Side-chain swaps in a nanobody against a Dam-replacing protein HTH domain

The target is a Dam-replacing protein HTH domain-containing protein from Eubacteriales, possibly a single domain of it.

Target sequence: MSTLNRNTWIEDVFDCLIKIEGAIFSLDDVYQFETHLSKLHPNNRNVKAKIRQQLQFLRDDGKLEFVNDYGTYRKLF

Starting nanobody, numbered sequentially rather than by an antibody scheme: QVQLQESGGGLVQAGGSLRLSCTTSGLSLGNTRLSWFRQAPGEEREFVGAIHRILGLTDYADSVKGRFTISRDNAKNTFYLQMNSLKTEDTAVYYCAAGEPFAKGRAERYDYWGQGTQVTVSS

In silico complex, binder last:
Amino acid sequence: MSTLNRNTWIEDVFDCLIKIEGAIFSLDDVYQFETHLSKLHPNNRNVKAKIRQQLQFLRDDGKLEFVNDYGTYRKLF
Amino acid sequence: QVQLQESGGGLVQAGGSLRLSCTTSGLSLGNTRLSWFRQAPGEEREFVGAIHRILGLTDYADSVKGRFTISRDNAKNTFYLQMNSLKTEDTAVYYCAAGEPFAKGRAERYDYWGQGTQVTVSS
Repeated sequence: MSTLNRNTWIEDVFDCLIKIEGAIFSLDDVYQFETHLSKLHPNNRNVKAKIRQQLQFLRDDGKLEFVNDYGTYRKLF
Repeated sequence: QVQLQESGGGLVQAGGSLRLSCTTSGLSLGNTRLSWFRQAPGEEREFVGAIHRILGLTDYADSVKGRFTISRDNAKNTFYLQMNSLKTEDTAVYYCAAGEPFAKGRAERYDYWGQGTQVTVSS
């Protein structure tokens, strides 16, 4: 038996941040995982929008902060 | 380096409860997924549940939802499996495992395993 969604979106986006080097990263750094995230979540038709949404949730959960409103972030973990 | 050690297994009556512990050492930031698996004689290893080490989010196999709870104590480098309302079909060797990013219910994505602890549920 197989499921289409093995992990939640927030977990998978967070794990992308683990694989990005450095405390500061860009939205484009996370977008490099777009194909990978699409395979993990095949029912989603706009992965980039979902990534942005999850980064907002991670900010609200205290795992990162927005350095600016233009796609630059700082890890708080 | 990475070491996992289960404890808390034993014999318990159906309907009873048991808490397993997994003490970890040597985990890196990349070991974000901590999971329990189980294996009954003659069967493949089965996913039981997982906790994201950093986010604290949990997930459970349908067969144990509502009965089993995973929690963690990061100060003690330990995570737990609380098993309630145990059934005879829960009889198995239980393993804790630590995995890479994106690992969840897939045993092949877990690099580090404990030795296992036996849980036997009698009727």

Every structure and outcome here comes from computation, and no affinity has been measured.

What happens when the starting nanobody receives L55I in CDR2 and F102Y in CDR3?

Prediction: The modelled interface deteriorates sharply, and the start remains the working design. Binder L55 rests against target E11, F14 and K63. Binder F102 lies among target D12, D15, C16, K19, H36 and L40, its backbone hydrogen-bonding to target N7 and D15. The candidate has no reliable pose, so the contacts cannot say whether the altered branching or the added hydroxyl is responsible.

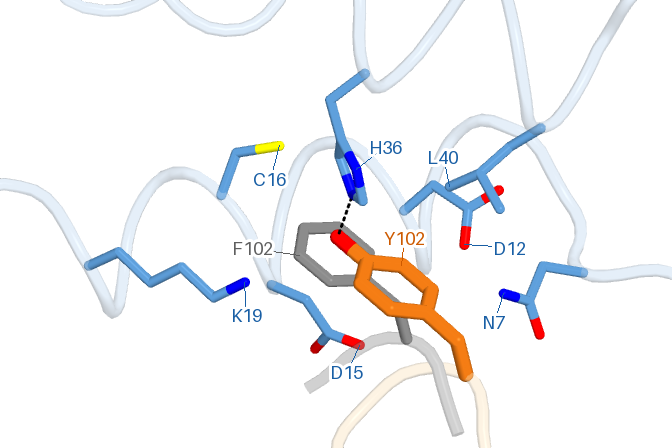
F102Y with target N7, D15, H36 and L40, showing the old side chain in gray, the new in orange and target residues in blue. Dashes in these pictures mark polar contacts in a single prediction; the text goes by what most predictions agree on, which may be fewer bonds.

How does L29T in CDR1 fare together with F102L?

Prediction: Predicted binding is much weaker. Threonine only grazes target I18, whereas binder L29 touched both I18 and F77. Leucine at 102 reaches just target H36 and L40, and binder R33 loses its salt bridges to target D12 and D15. Both swaps remove nonpolar surface, a plausible cost.

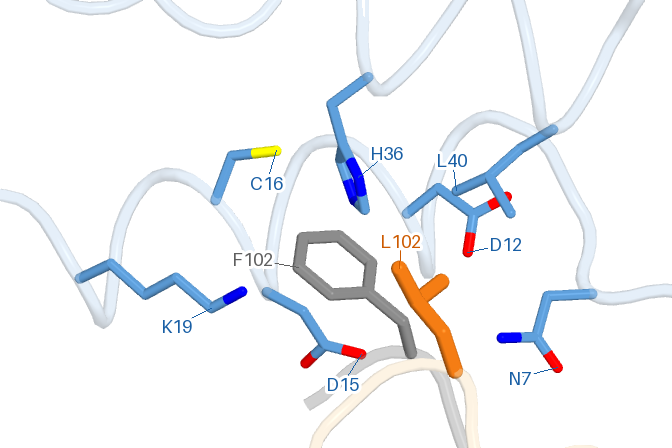
F102L beside target D12, D15, H36 and L40.

What does G105N do in CDR3?

Prediction: The modelled interface improves, and this becomes the working design. Glycine made no lasting contact. Asparagine hydrogen-bonds to the backbone of target L4 and lies against target R6, so a small neutral amide seems to suit this target loop.

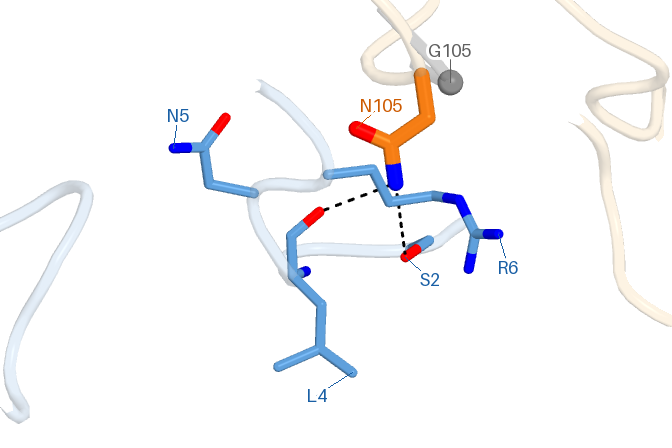
G105N near target L4, N5 and R6.

Next, what follows from P101R/N105E, both in CDR3?

Prediction: The pair is computed to be unfavorable. Binder P101 sat against target D15 and K19, while arginine forms salt bridges with target E11, D12 and D15 in a shifted pose. Glutamate gives up the contacts of binder N105, and binder T32 loses target D15 and I18. New salt bridges need not repay what a rearrangement costs.

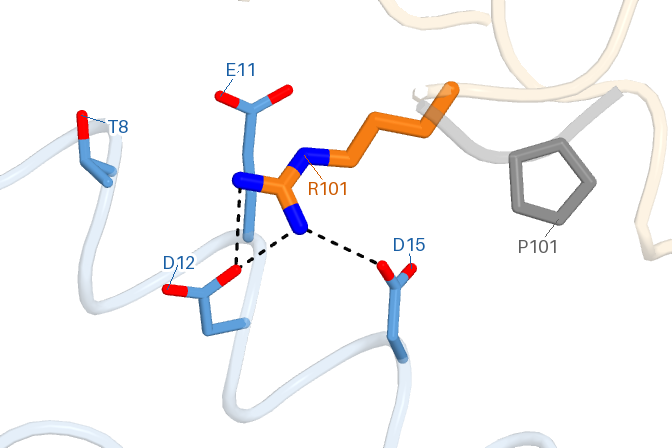
P101R with target E11, D12 and D15, the old binder overlaid on the new pose.

Consider R33Y in CDR1 with D59A in CDR2. How does the model respond?

Prediction: This candidate is more likely to bind, by the model, and both swaps carry forward. Binder R33 paired with target D12 and D15; tyrosine instead leans on D15 and hydrogen-bonds to it. Alanine trades binder D59's salt bridge with target R6 for contact with target L4. As the pose shifts, binder I54 reaches target K63 and binder K104 pairs with target D12. Neither swap can be credited alone.

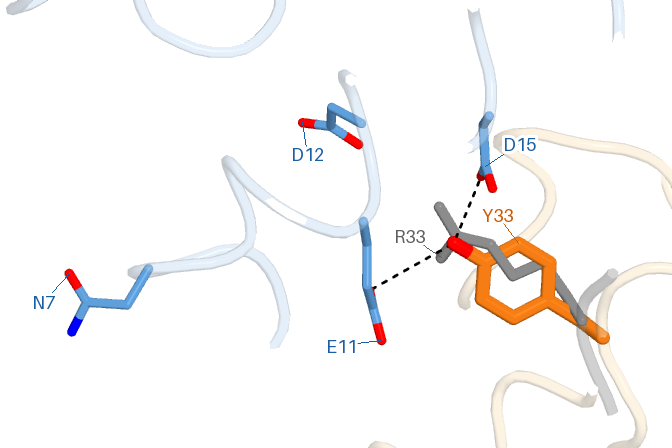
R33Y among target N7, E11, D12 and D15.

What is the effect of P101N on its own?

Prediction: It brings a large predicted loss. Proline fits against target D15, I18 and K19, but asparagine merely brushes target N7 and D15. Binder F102 also loses its backbone hydrogen bond to target D15. Proline's rigid ring probably both supplies packing and positions its neighbor.

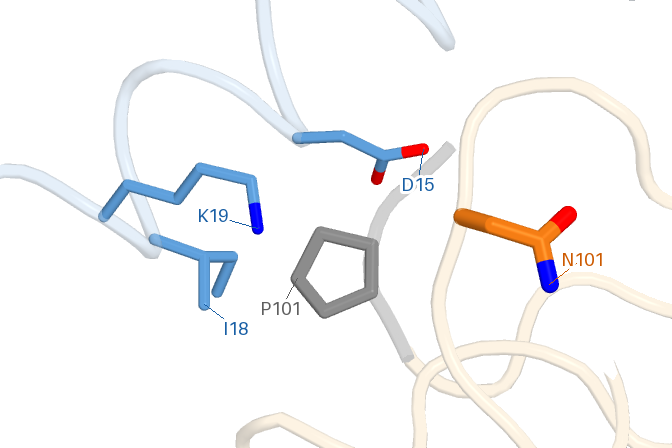
P101N beside target D15, I18 and K19.

And asparagine one position along, F102N?

Prediction: The candidate is far less likely to bind, by the model. A hydrogen bond to target N7 replaces all of the ring's packing, and binder Y33 comes away from target D15. The pocket lined by target C16, H36 and L40 appears to need nonpolar bulk.

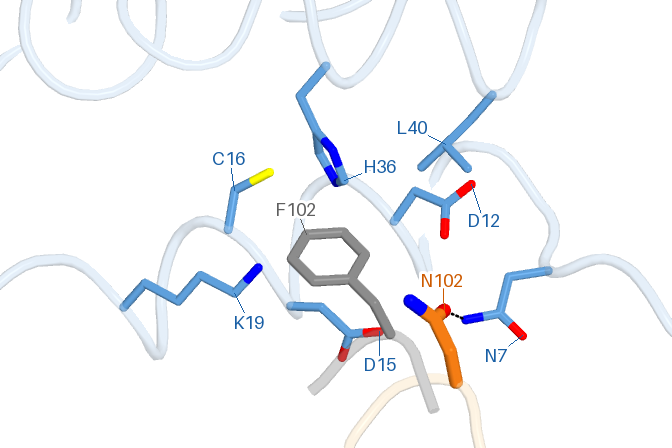
F102N with target N7, C16, H36 and L40.

How do the CDR3 swaps K104E/N105D turn out?

Prediction: Predicted binding weakens. Binder K104 had a hydrogen bond to target T8 and a salt bridge with target D12, where glutamate now sets like charges close together. Aspartate at 105 leaves target L4 for S2 and N5, hydrogen-bonding to N5. Repulsion at 104 is a likely cause, though the pair does not isolate it.

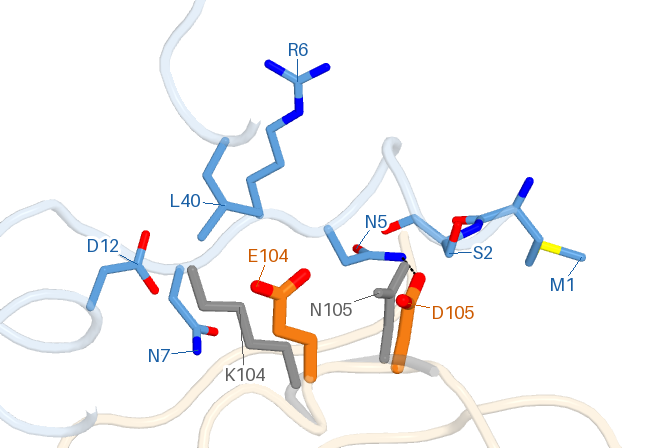
K104E/N105D near target S2, N5 and D12.

What about F102H, which exchanges one ring for another?

Prediction: The modelled interface deteriorates greatly. Histidine touches and hydrogen-bonds to target N7 instead of occupying phenylalanine's pocket, and binder T32 and Y33 lose target I18 and D15, respectively. Its ring is presumably too small and polar for the site.

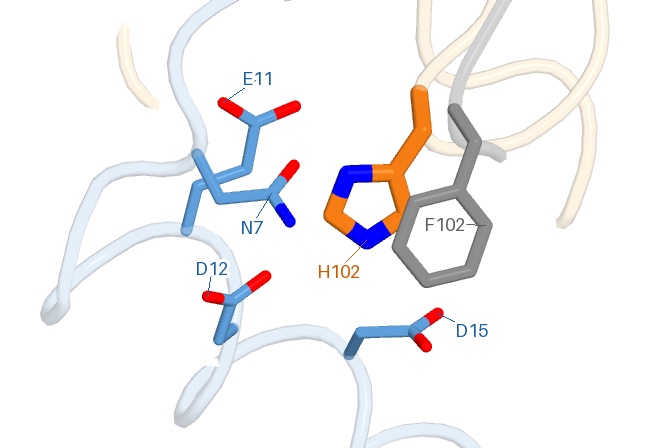
F102H with target N7, D12 and D15, the old binder overlaid on the new pose.

What comes of F102Y paired with N105E?

Prediction: The result is a large predicted loss. Tyrosine keeps most of phenylalanine's contacts and adds hydrogen bonds to target H36 and the backbone of target C16. Glutamate leaves target L4 and only skims N5 and R6. The contacts do not explain so steep a fall. Burying the hydroxyl may be costly, but glutamate could also contribute.

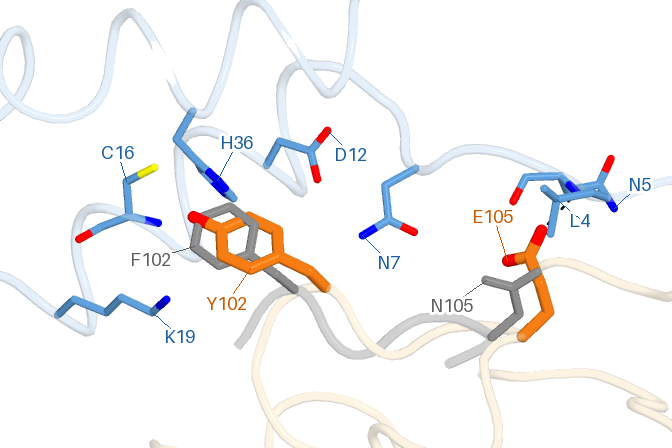
F102Y/N105E with target L4, N5, C16 and H36.

How does L57W in CDR2 compare with the working design?

Prediction: It is computed to be unfavorable. Leucine lies along target E11, while tryptophan contacts target T8 instead. The larger side chain may fit less well beside this helix.

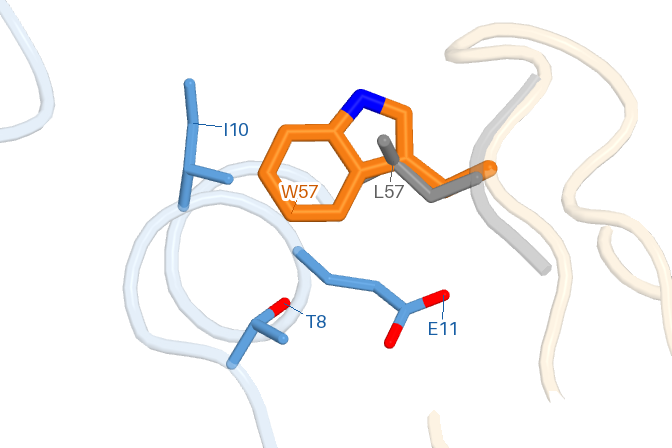
L57W near target T8, I10 and E11.

Suppose the swaps are A59L/F102K. What then?

Prediction: Binding is predicted to be weaker. Leucine at 59 touches target L4, as alanine did. Lysine at 102 abandons the pocket and only glances off target L4, N5 and R6. The pose moves, giving binder K104 hydrogen bonds to target L4 and N7 but separating binder Y33 from target D15. The vacated pocket is the likelier problem.

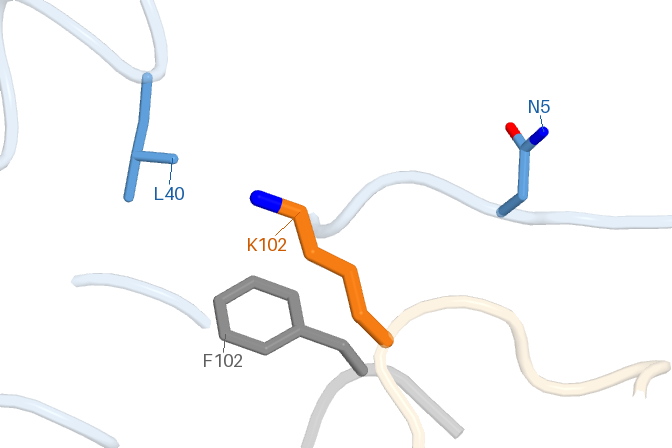
F102K with target N5 and L40, the old binder overlaid on the new pose.

What do I54D/L55Q do at the tip of CDR2?

Prediction: The modelled interface suffers a severe loss. Binder I54 and L55 both cover target F14 and K63, and L55 also meets target E11. With aspartate and glutamine, the model finds no dependable pose. Polar groups are probably poor partners for the target's phenyl ring, and aspartate adds negative charge near acidic residues.

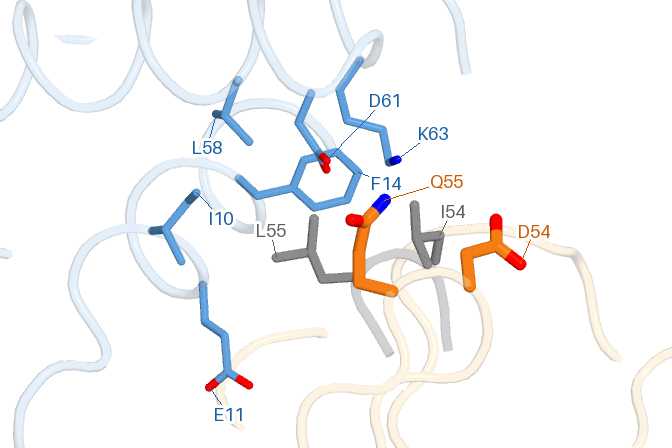
I54D/L55Q near target E11, F14 and K63, the candidate overlaid on the earlier pose.

Where does L29W/F102H leave the design?

Prediction: Predicted binding falls a long way. Tryptophan settles against target F77, which binder L29 only grazed. Histidine hydrogen-bonds to target N7 and D15 but again misses the pocket, and binder Y33 and H52 lose their hydrogen bonds to target D15. F102H alone gave a large predicted loss too, so L29W need not be at fault.

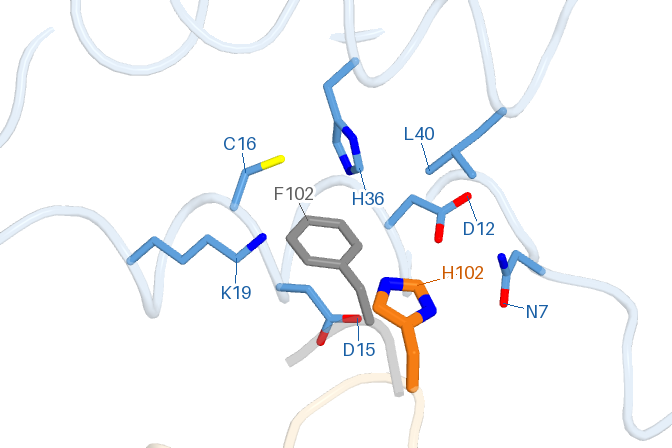
F102H among target N7, D15, H36 and L40.

What is expected from H52E in CDR2?

Prediction: The swap is computed to be strongly unfavorable. Binder H52 nestles against target E11 and F14 and hydrogen-bonds to target D15. Glutamate retains only a faint touch on F14, and binder L55 loses target E11. A negative charge between two target acids is probably repelled.

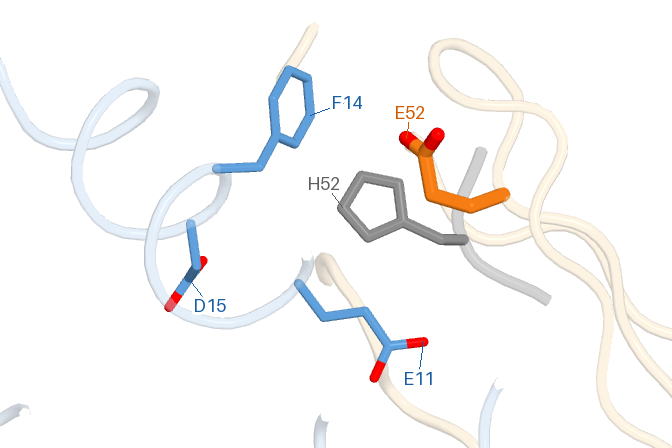
H52E beside target E11, F14 and D15.

How does the model treat L29G/L57Y?

Prediction: The candidate is less likely to bind, by the model. Glycine at 29 keeps a marginal contact with target I18 but none with F77. Tyrosine at 57 retains target E11 and adds I10. These small contact changes offer no clear explanation, though glycine may loosen CDR1.

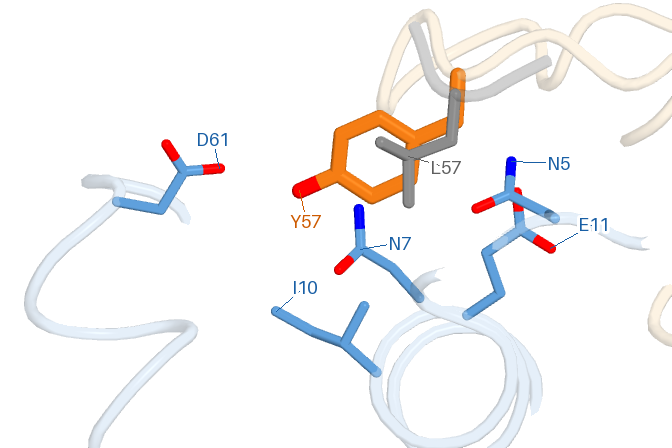
L57Y near target I10 and E11.

What results from A59D/F102W?

Prediction: This is a predicted gain, and it becomes the working design. Tryptophan keeps phenylalanine's packing, extends to target F33 and hydrogen-bonds to the backbone of target D12. The restored binder D59 forms its salt bridge with target R6 again. In the shifted pose, binder framework residues F47 and Y60 also engage target R6, while binder Y33 moves from target D15 to E11. Fuller occupation of the pocket and the recovered charge pair may both help, but their shares are unknown.

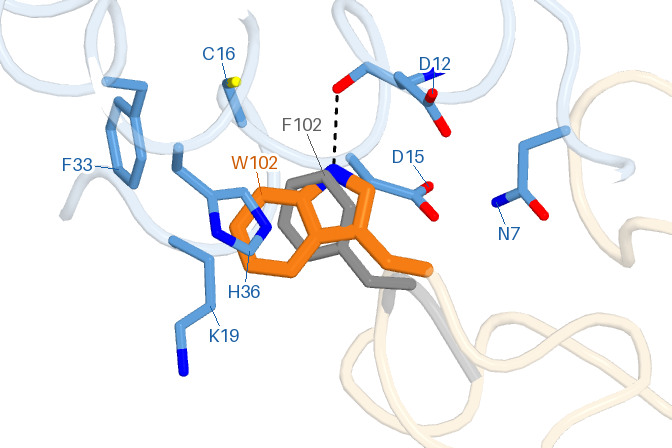
F102W with target D12, C16, F33 and H36.

What happens with W102R?

Prediction: Predicted binding is far weaker, so tryptophan stays. Arginine forms a salt bridge with target D12 but keeps only target L40 of the former packing partners. Binder P101 loses target K19, and binder F47 loses target R6. A flexible charged chain seems a poor substitute for a broad ring here.

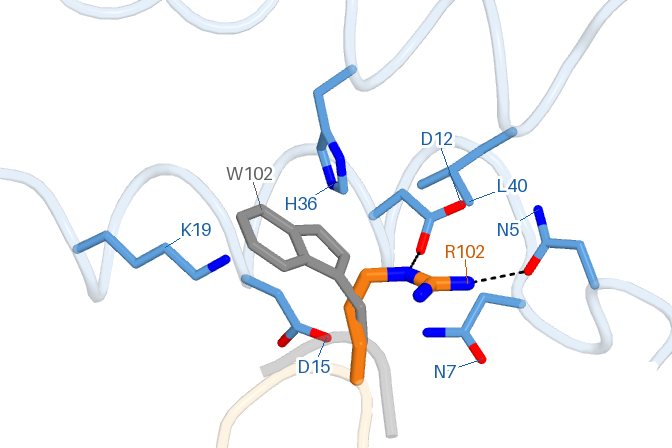
W102R near target D12, K19, H36 and L40.

The best design overall carries R33Y/F102W/G105N, with position 59 back at its original aspartate. Its modelled interface is confident and much improved over the start.

Final sequence: QVQLQESGGGLVQAGGSLRLSCTTSGLSLGNTYLSWFRQAPGEEREFVGAIHRILGLTDYADSVKGRFTISRDNAKNTFYLQMNSLKTEDTAVYYCAAGEPWAKNRAERYDYWGQGTQVTVSS

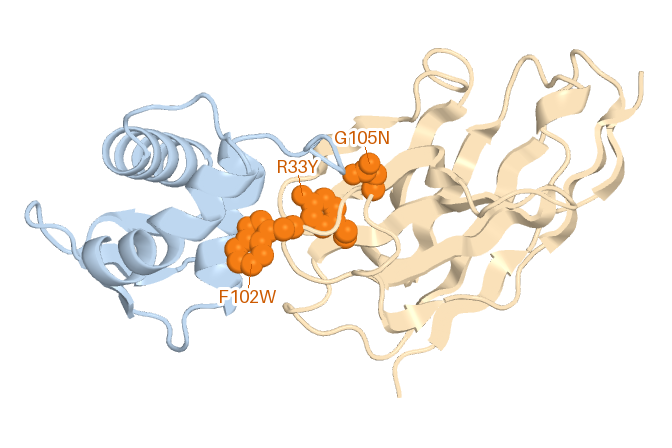
The final complex, with the target pale blue, the binder pale orange and side chains that differ from the start as orange spheres.

The predictions favor a large, mostly nonpolar aromatic at binder position 102, filling the pocket around target C16, F33, H36 and L40. Tryptophan appears in the best design, and phenylalanine also fits. They favor proline beside it at 101, histidine at 52 to meet target D15, and aliphatic residues at 54, 55 and 57 over target F14, K63 and E11. Around this core they favor a neutral amide at 105 and lysine at 104 near target E11 and D12. Tyrosine at 33 and aspartate at 59, facing target R6, belong to the best combination, though neither was tested alone.

They argue against small, polar or charged residues at 102, acid at 52 and replacing the proline with asparagine. With less certainty, since most came in pairs, they disfavor tyrosine at 102, arginine at 101, acids at 104 and 105, polar residues at 54 and 55, and bulky rings at 57. On this target, the model generally prefers keeping the pocket filled to gaining a salt bridge at its expense.